Side-chain preferences at a nanobody interface with a DUF2237 protein

A leucine on a loop of the target, a bacterial DUF2237 domain-containing protein, lies against a cluster of side chains from the starting nanobody. The site around it takes in further loops, a strand and a helical surface. Every structure and outcome described here reflects how a computational model sees this interface, and none is a laboratory measurement.

Target sequence: MADRNVLGGPLDPCGTEPLTGFYRDGCCSTGPQDLGRHTICGVVTAEFLAHQRSIGNDLSTPMPAYRFPGLVPGDRWCVTALNWLRAHEDGHACPVVLASTHEATLESVPLEVLRQYAVDVPDDLTDL

Starting nanobody: QVQLVESGGGLVQPGGSLRLSCAASGFTFDFFEMYWVRQPPGKGLEWVSGISASGSTTIYADSVEGRFTIIRDNDKKMVYLQMTSLKTEDTAVYYCAKGNDGLPGTLIDYEGQGTQVTVSS

Computed backbone of the complex, before any changes:
């Protein structure tokens, strides 16, 4: 995988069950056609899913024609950077996996905001 | 409830122009990229154009690039498709579509009735 994460390392896979990514390859990769910037690897919560539904981003309802099974709390999914940020601003953001979050996210969301929700960064990494 | 209502279609001669409108409601409009897609007679849906949530980035199918312009107005919750130099091949029902994180990059959620564009001499 040639892409890099927000920590400057190689972009790790986000998840395959459900299979996520703009390209449905399990990675939060992006490109010119990804207008939504599906770059944040989120660990979705019931609260985040309810918030996303309230703004028109229904991630809970299956859409079999598009091979989207609907998400349940605990699933990993490459969510769009702006919708995640809006969830953060509203107090409903889900945890994120920084190693699996594409560096392009930093165009919209500061690393310090993402770090507040990181599940893959120990508490003492704030000293780095 | 997401609603997308298309209008502005009609009958036009080749070389003519039309402007399609899409009124959006039921979601936070400026959070989502928006698209135009079309369904020619007897064919499946074809992607036409997309515009980012802010409106800063636009993309077009090769067949329409240079002739069509996608525009959004986030204050009015509207998407437009300005079509010029229309060809008979552009004859289709045109739908606007909203992005969704769960879908592979296009074609999402609750198309409206669409608006018919017919280009014939």

Residues are numbered sequentially along each chain, without an antibody numbering scheme. Each round mutates the best design so far, and its mutations are carried forward only where stated.

Round 1 combines S52F, at a binder serine that grazes target L35, with L103K, at a CDR3 leucine resting on target M63 and Y66. Benchmarked against the starting design, the variant ranks far lower for predicted binding. No reliable complex emerges. A charge may be unwelcome on the methionine and tyrosine patch, but the bulky phenylalanine could also be responsible.

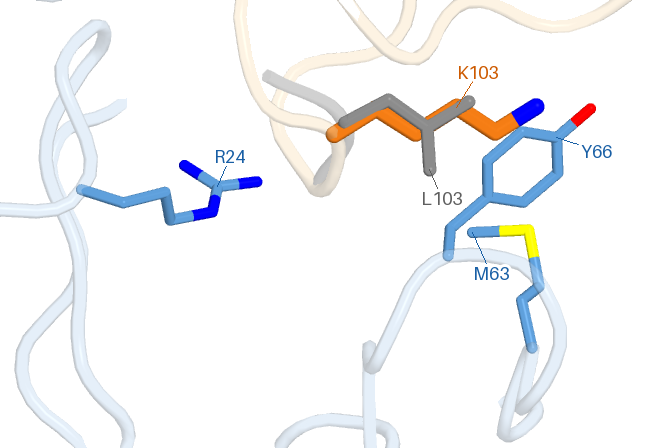
L103K near target R24, M63 and Y66, with the old side chain in gray, the new one in orange and target residues in blue. Dashes in these pictures mark polar contacts in a single prediction; the text follows the consensus of the predictions, so the two can differ.

Round 2 tests D101M. This CDR3 aspartate hydrogen bonds to target N57 and T80 through its side chain, and to N57 and W77 through its backbone. With D101M in place, predicted binding falls. The model cannot place the nanobody with confidence, plausibly because methionine cannot sustain the side-chain hydrogen bonds.

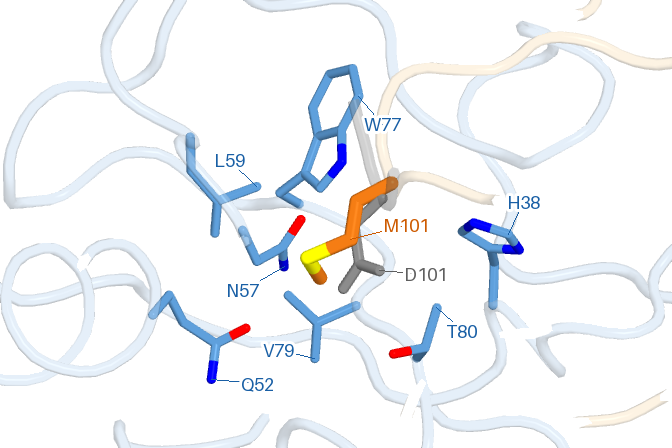
D101M among target H38, N57, W77 and T80.

Round 3 makes T28P and F31Y in CDR1. Both original residues touch target I55, the threonine also through a backbone hydrogen bond, and F31 lies against target R86. The model suggests that the pair leaves affinity higher than before, and both mutations are carried forward. Proline keeps the I55 contact without the bond, while Y31 meets target L82 and R86 and hydrogen bonds to E89. Binder D101 gains a bond to target N83, although it and F32 lose some packing. The new hydroxyl is a likely contributor, but this round does not separate the mutations.

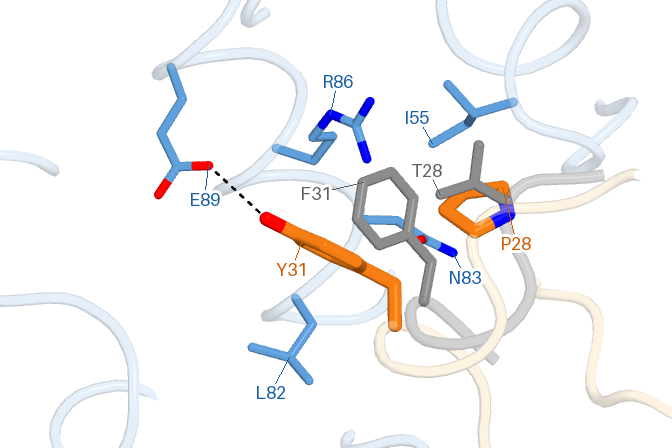
F31Y and T28P beside target I55, L82, R86 and E89.

Round 4 pairs Y31F, at the tyrosine bonded to target E89, with E33M, at a glutamate lying against target L35 and G36. Compared with the best design so far, the variant ranks far lower for computed binding. Its placement is too uncertain to read contacts from, so the removal of polar groups at both positions is only a possible cause.

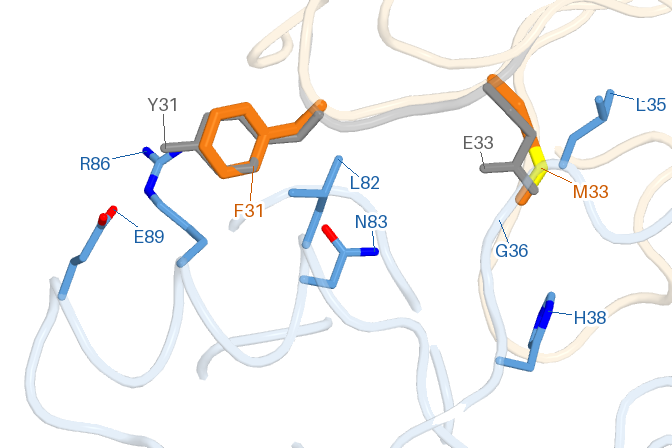
Y31F and E33M with target L35, G36, R86 and E89.

Round 5 introduces Y31W and L103Y, where the old residues face target L82, R86 and E89, and target M63 and Y66, respectively. With both in place, predicted binding stays about level. W31 shifts to target H51 and I55 while retaining R86, and Y103 keeps the leucine's partners. The broader tryptophan ring may make up in packing for the lost hydrogen bond.

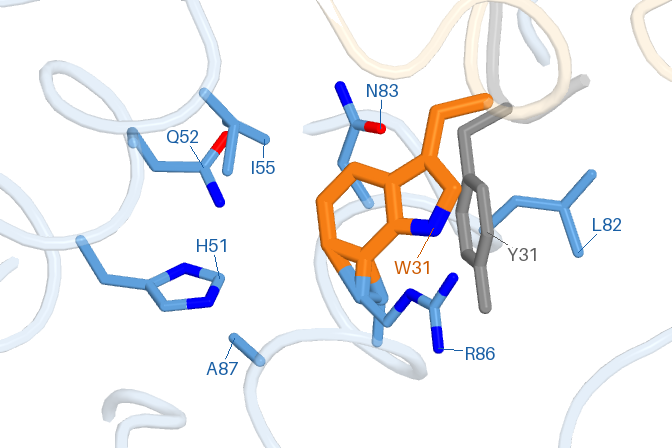
Y31W near target H51, I55 and R86.

Round 6 makes I51E at a binder residue that only brushes target L35. The model suggests that affinity remains roughly where it was. The glutamate is equally marginal to the interface, which probably explains why its charge matters little.

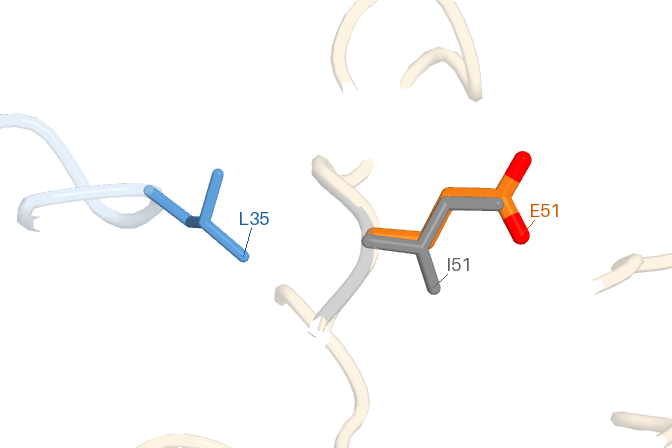
I51E beside target L35.

Round 7 tests E33D, shortening the glutamate that contacts target L35 and G36. Benchmarked against the best design so far, it ranks lower for predicted binding. The aspartate keeps L35 and hydrogen bonds to the G36 backbone. Some contacts appear elsewhere, but binder Y31 loses target L82 and E89, and F32 loses target N83. The shorter side chain may form its bond at the cost of shifting CDR1 on the helix.

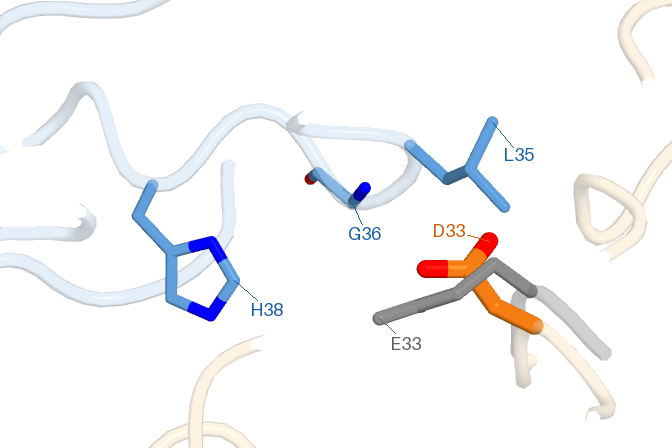
E33D with target L35, G36 and H38.

Round 8 takes Y31F alone, removing the hydroxyl that reaches target E89. With this mutation, modelled binding falls. The ring still sits against target L82 and R86 and no other contact changes, which points to the E89 hydrogen bond as tyrosine's advantage.

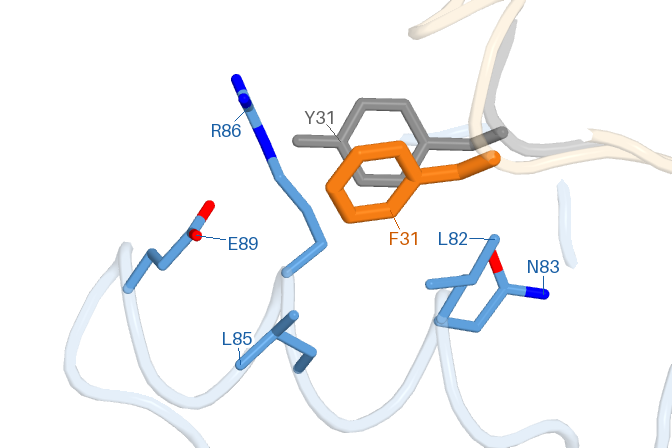
Y31F against target L82, R86 and E89.

Round 9 combines E33Q, next to target L35 and G36, with G105D, at a CDR3 glycine whose backbone bonds to that of target F22. The model leaves affinity about where it was. The glutamine retains only L35, and the aspartate touches F22 without the backbone bond. Binder position 33 thus appears not to need a charge, although the two mutations could offset each other.

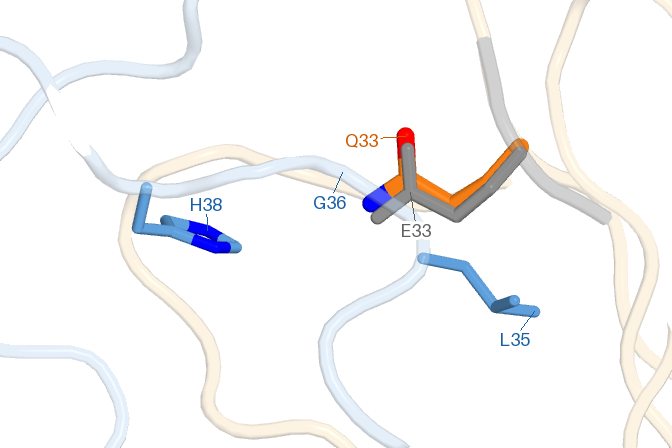
E33Q near target L35, G36 and H38.

Round 10 applies Y31M and G105L to the residues that hydrogen bond to target E89 and F22. Against the best design so far, the variant ranks lower for predicted binding. M31 keeps target L82 and R86, and L105 meets target F22 and Q33, but both bonds are gone. Nonpolar contact seems insufficient to replace them here.

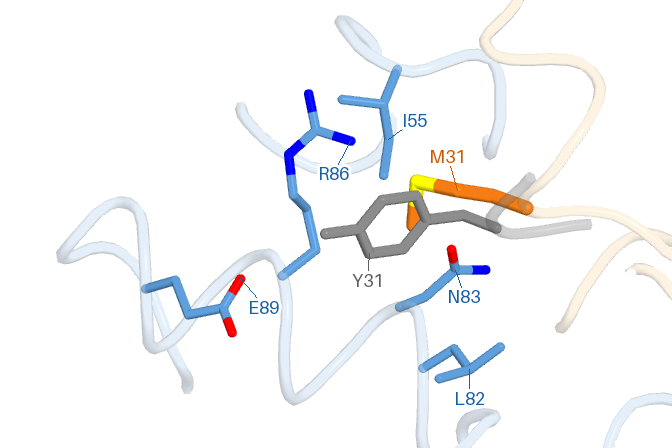
Y31M with target L82, R86 and E89.

Round 11 makes G102A at a glycine whose backbone hydrogen bonds to target R24. With G102A in place, predicted binding rises sharply, and the mutation is carried forward. Alanine preserves the bond and adds contact with target F68. Binder T106 now reaches target Q33, while D101 and P104 give up some contacts. The methyl group probably fills a small hydrophobic space, and it may also stiffen the loop.

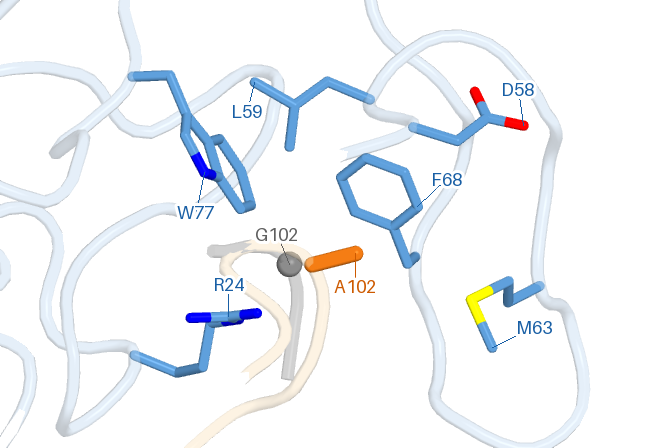
G102A among target R24, M63, F68 and W77.

Round 12 joins P28G, at the proline now touching target I55 and R86, with F32L, at the ring lying on target N57 and N83. The model suggests that affinity is lower than before. G28 forms a backbone bond to I55 but lacks the proline's packing, and L32 scarcely reaches N83. Either loss, or a more flexible CDR1, could be the cause.

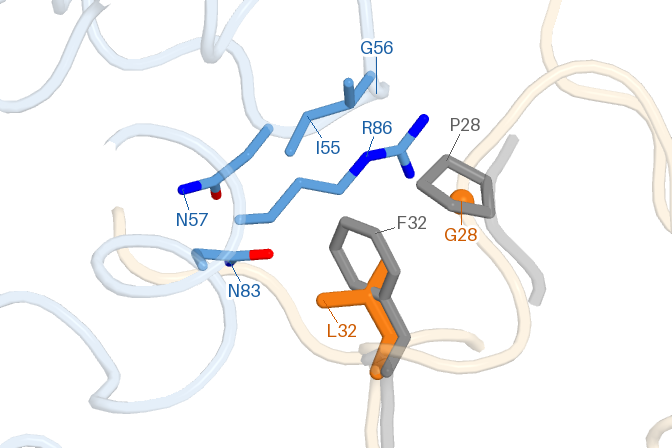
F32L and P28G near target I55, N57, N83 and R86.

Round 13 combines E33D, beside target L35 and G36, with T106F, at the threonine touching target Q33. Benchmarked against the best design so far, the pair ranks far lower for computed binding. As in round 7, D33 bonds to the G36 backbone while binder Y31 loses target L82 and E89. F106 finds no stable partner, which may compound the loss.

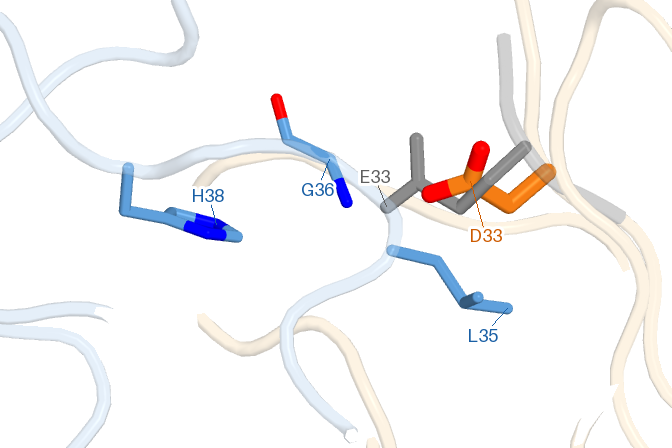
E33D beside target L35, G36 and H38.

Round 14 tests G105W at the glycine bonded to the backbone of target F22. With tryptophan there, predicted binding falls. The ring contacts target F22 and Q33, but the backbone bond disappears and binder T106 loses Q33. The new packing is apparently worth less than what it displaces.

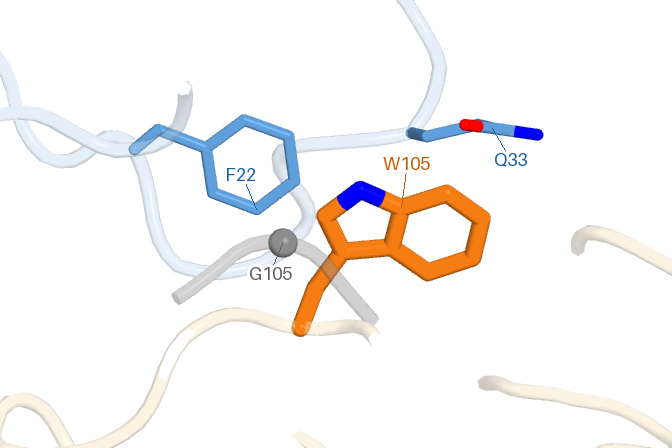
G105W with target F22 and Q33.

Round 15 pairs F32L, at the ring against target N57 and N83, with I51L, at the fringe of target L35. The model suggests that affinity is far lower than before. Both leucines make only glancing contact, binder P28 loses target R86, and D101 loses its backbone bond to target N57. Since position 51 tolerates glutamate and both F32L variants decline, the missing ring is the likelier cause, though it is never tested alone.

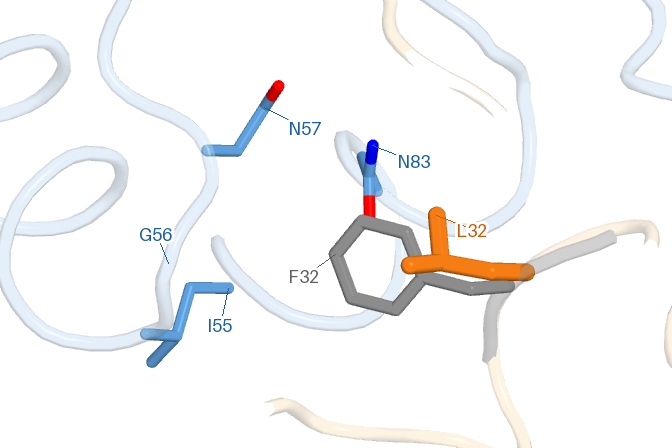
F32L near target I55, N57 and N83.

Round 16 makes G105I, again replacing the glycine that bonds to target F22. Relative to the best design so far, the variant ranks far lower for predicted binding. Isoleucine touches F22 without the bond, and binder T106 again loses target Q33. The contacts do not explain why this costs more than tryptophan, but branching close to the backbone may strain the loop.

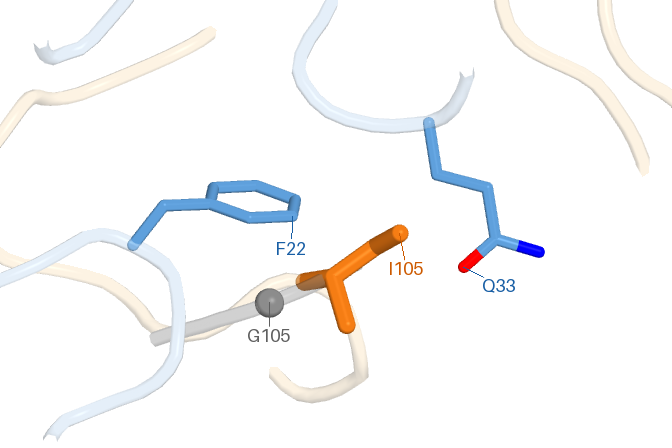
G105I beside target F22 and Q33.

Round 17 combines D101H, at the aspartate bonded to target N57, W77 and T80, with T106L, at the threonine against target Q33. With both in place, predicted binding rises, and the pair is kept. Histidine retains those partners, adds a hydrogen bond to target N83 and lies against target H38. L106 holds the Q33 contact, and binder F32 regains target I55. A ring that both packs and hydrogen bonds plausibly suits this polar pocket, although the leucine may share the credit.

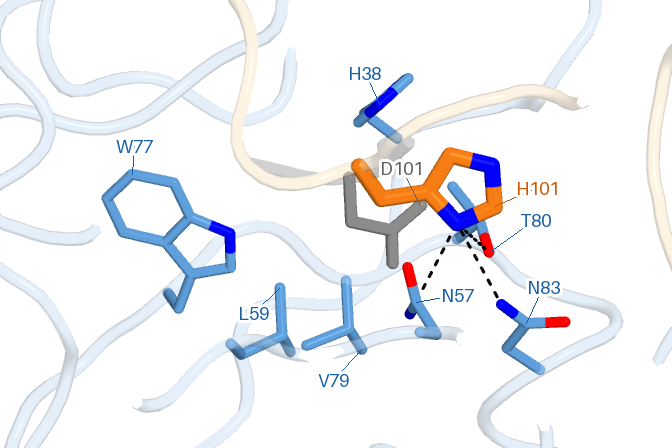
D101H among target H38, N57, W77, T80 and N83.

This last variant is the best of the series. It carries T28P, F31Y, D101H, G102A and T106L, has a confidently modelled interface, and ranks far above the starting nanobody for predicted binding.

Final nanobody: QVQLVESGGGLVQPGGSLRLSCAASGFPFDYFEMYWVRQPPGKGLEWVSGISASGSTTIYADSVEGRFTIIRDNDKKMVYLQMTSLKTEDTAVYYCAKGNHALPGLLIDYEGQGTQVTVSS

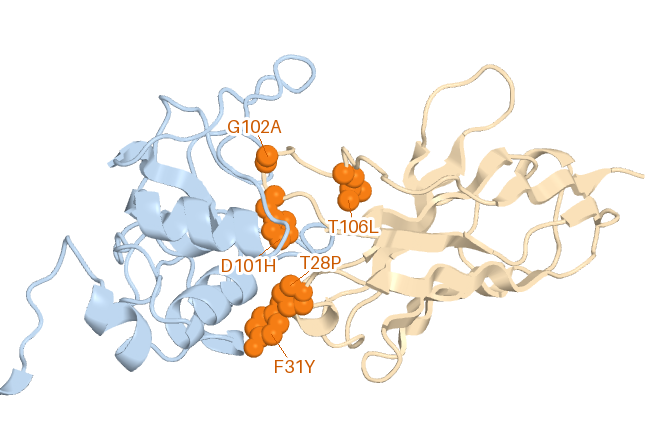
The final complex, with the target in pale blue, the binder in pale orange and the side chains that differ from the start as orange spheres.

Taken together, the predictions favor a binder that engages this target mainly through CDR3 and CDR1. In CDR3, position 101 suits a side chain that hydrogen bonds to target N57 and T80, as histidine and aspartate do and methionine is unlikely to. Position 102 favors alanine against target F68, and position 103 accepts leucine or, apparently, tyrosine on target M63 and Y66. Glycine at 105 preserves the backbone bond to target F22. Aspartate seems tolerable there, whereas large hydrophobic residues rank lower. At 106, threonine and leucine both reach target Q33.

In CDR1, the predictions favor proline at 28 against target I55, tyrosine at 31 spanning target L82, R86 and E89, and phenylalanine at 32 over target N57 and N83. Tryptophan may serve at 31, and position 33 appears to need the length of glutamate or glutamine beside target L35. The changes to avoid are shortening the side chain at 33, shrinking the ring at 32, removing the hydroxyl alone at 31, and trading the backbone bond at 105 for hydrophobic bulk.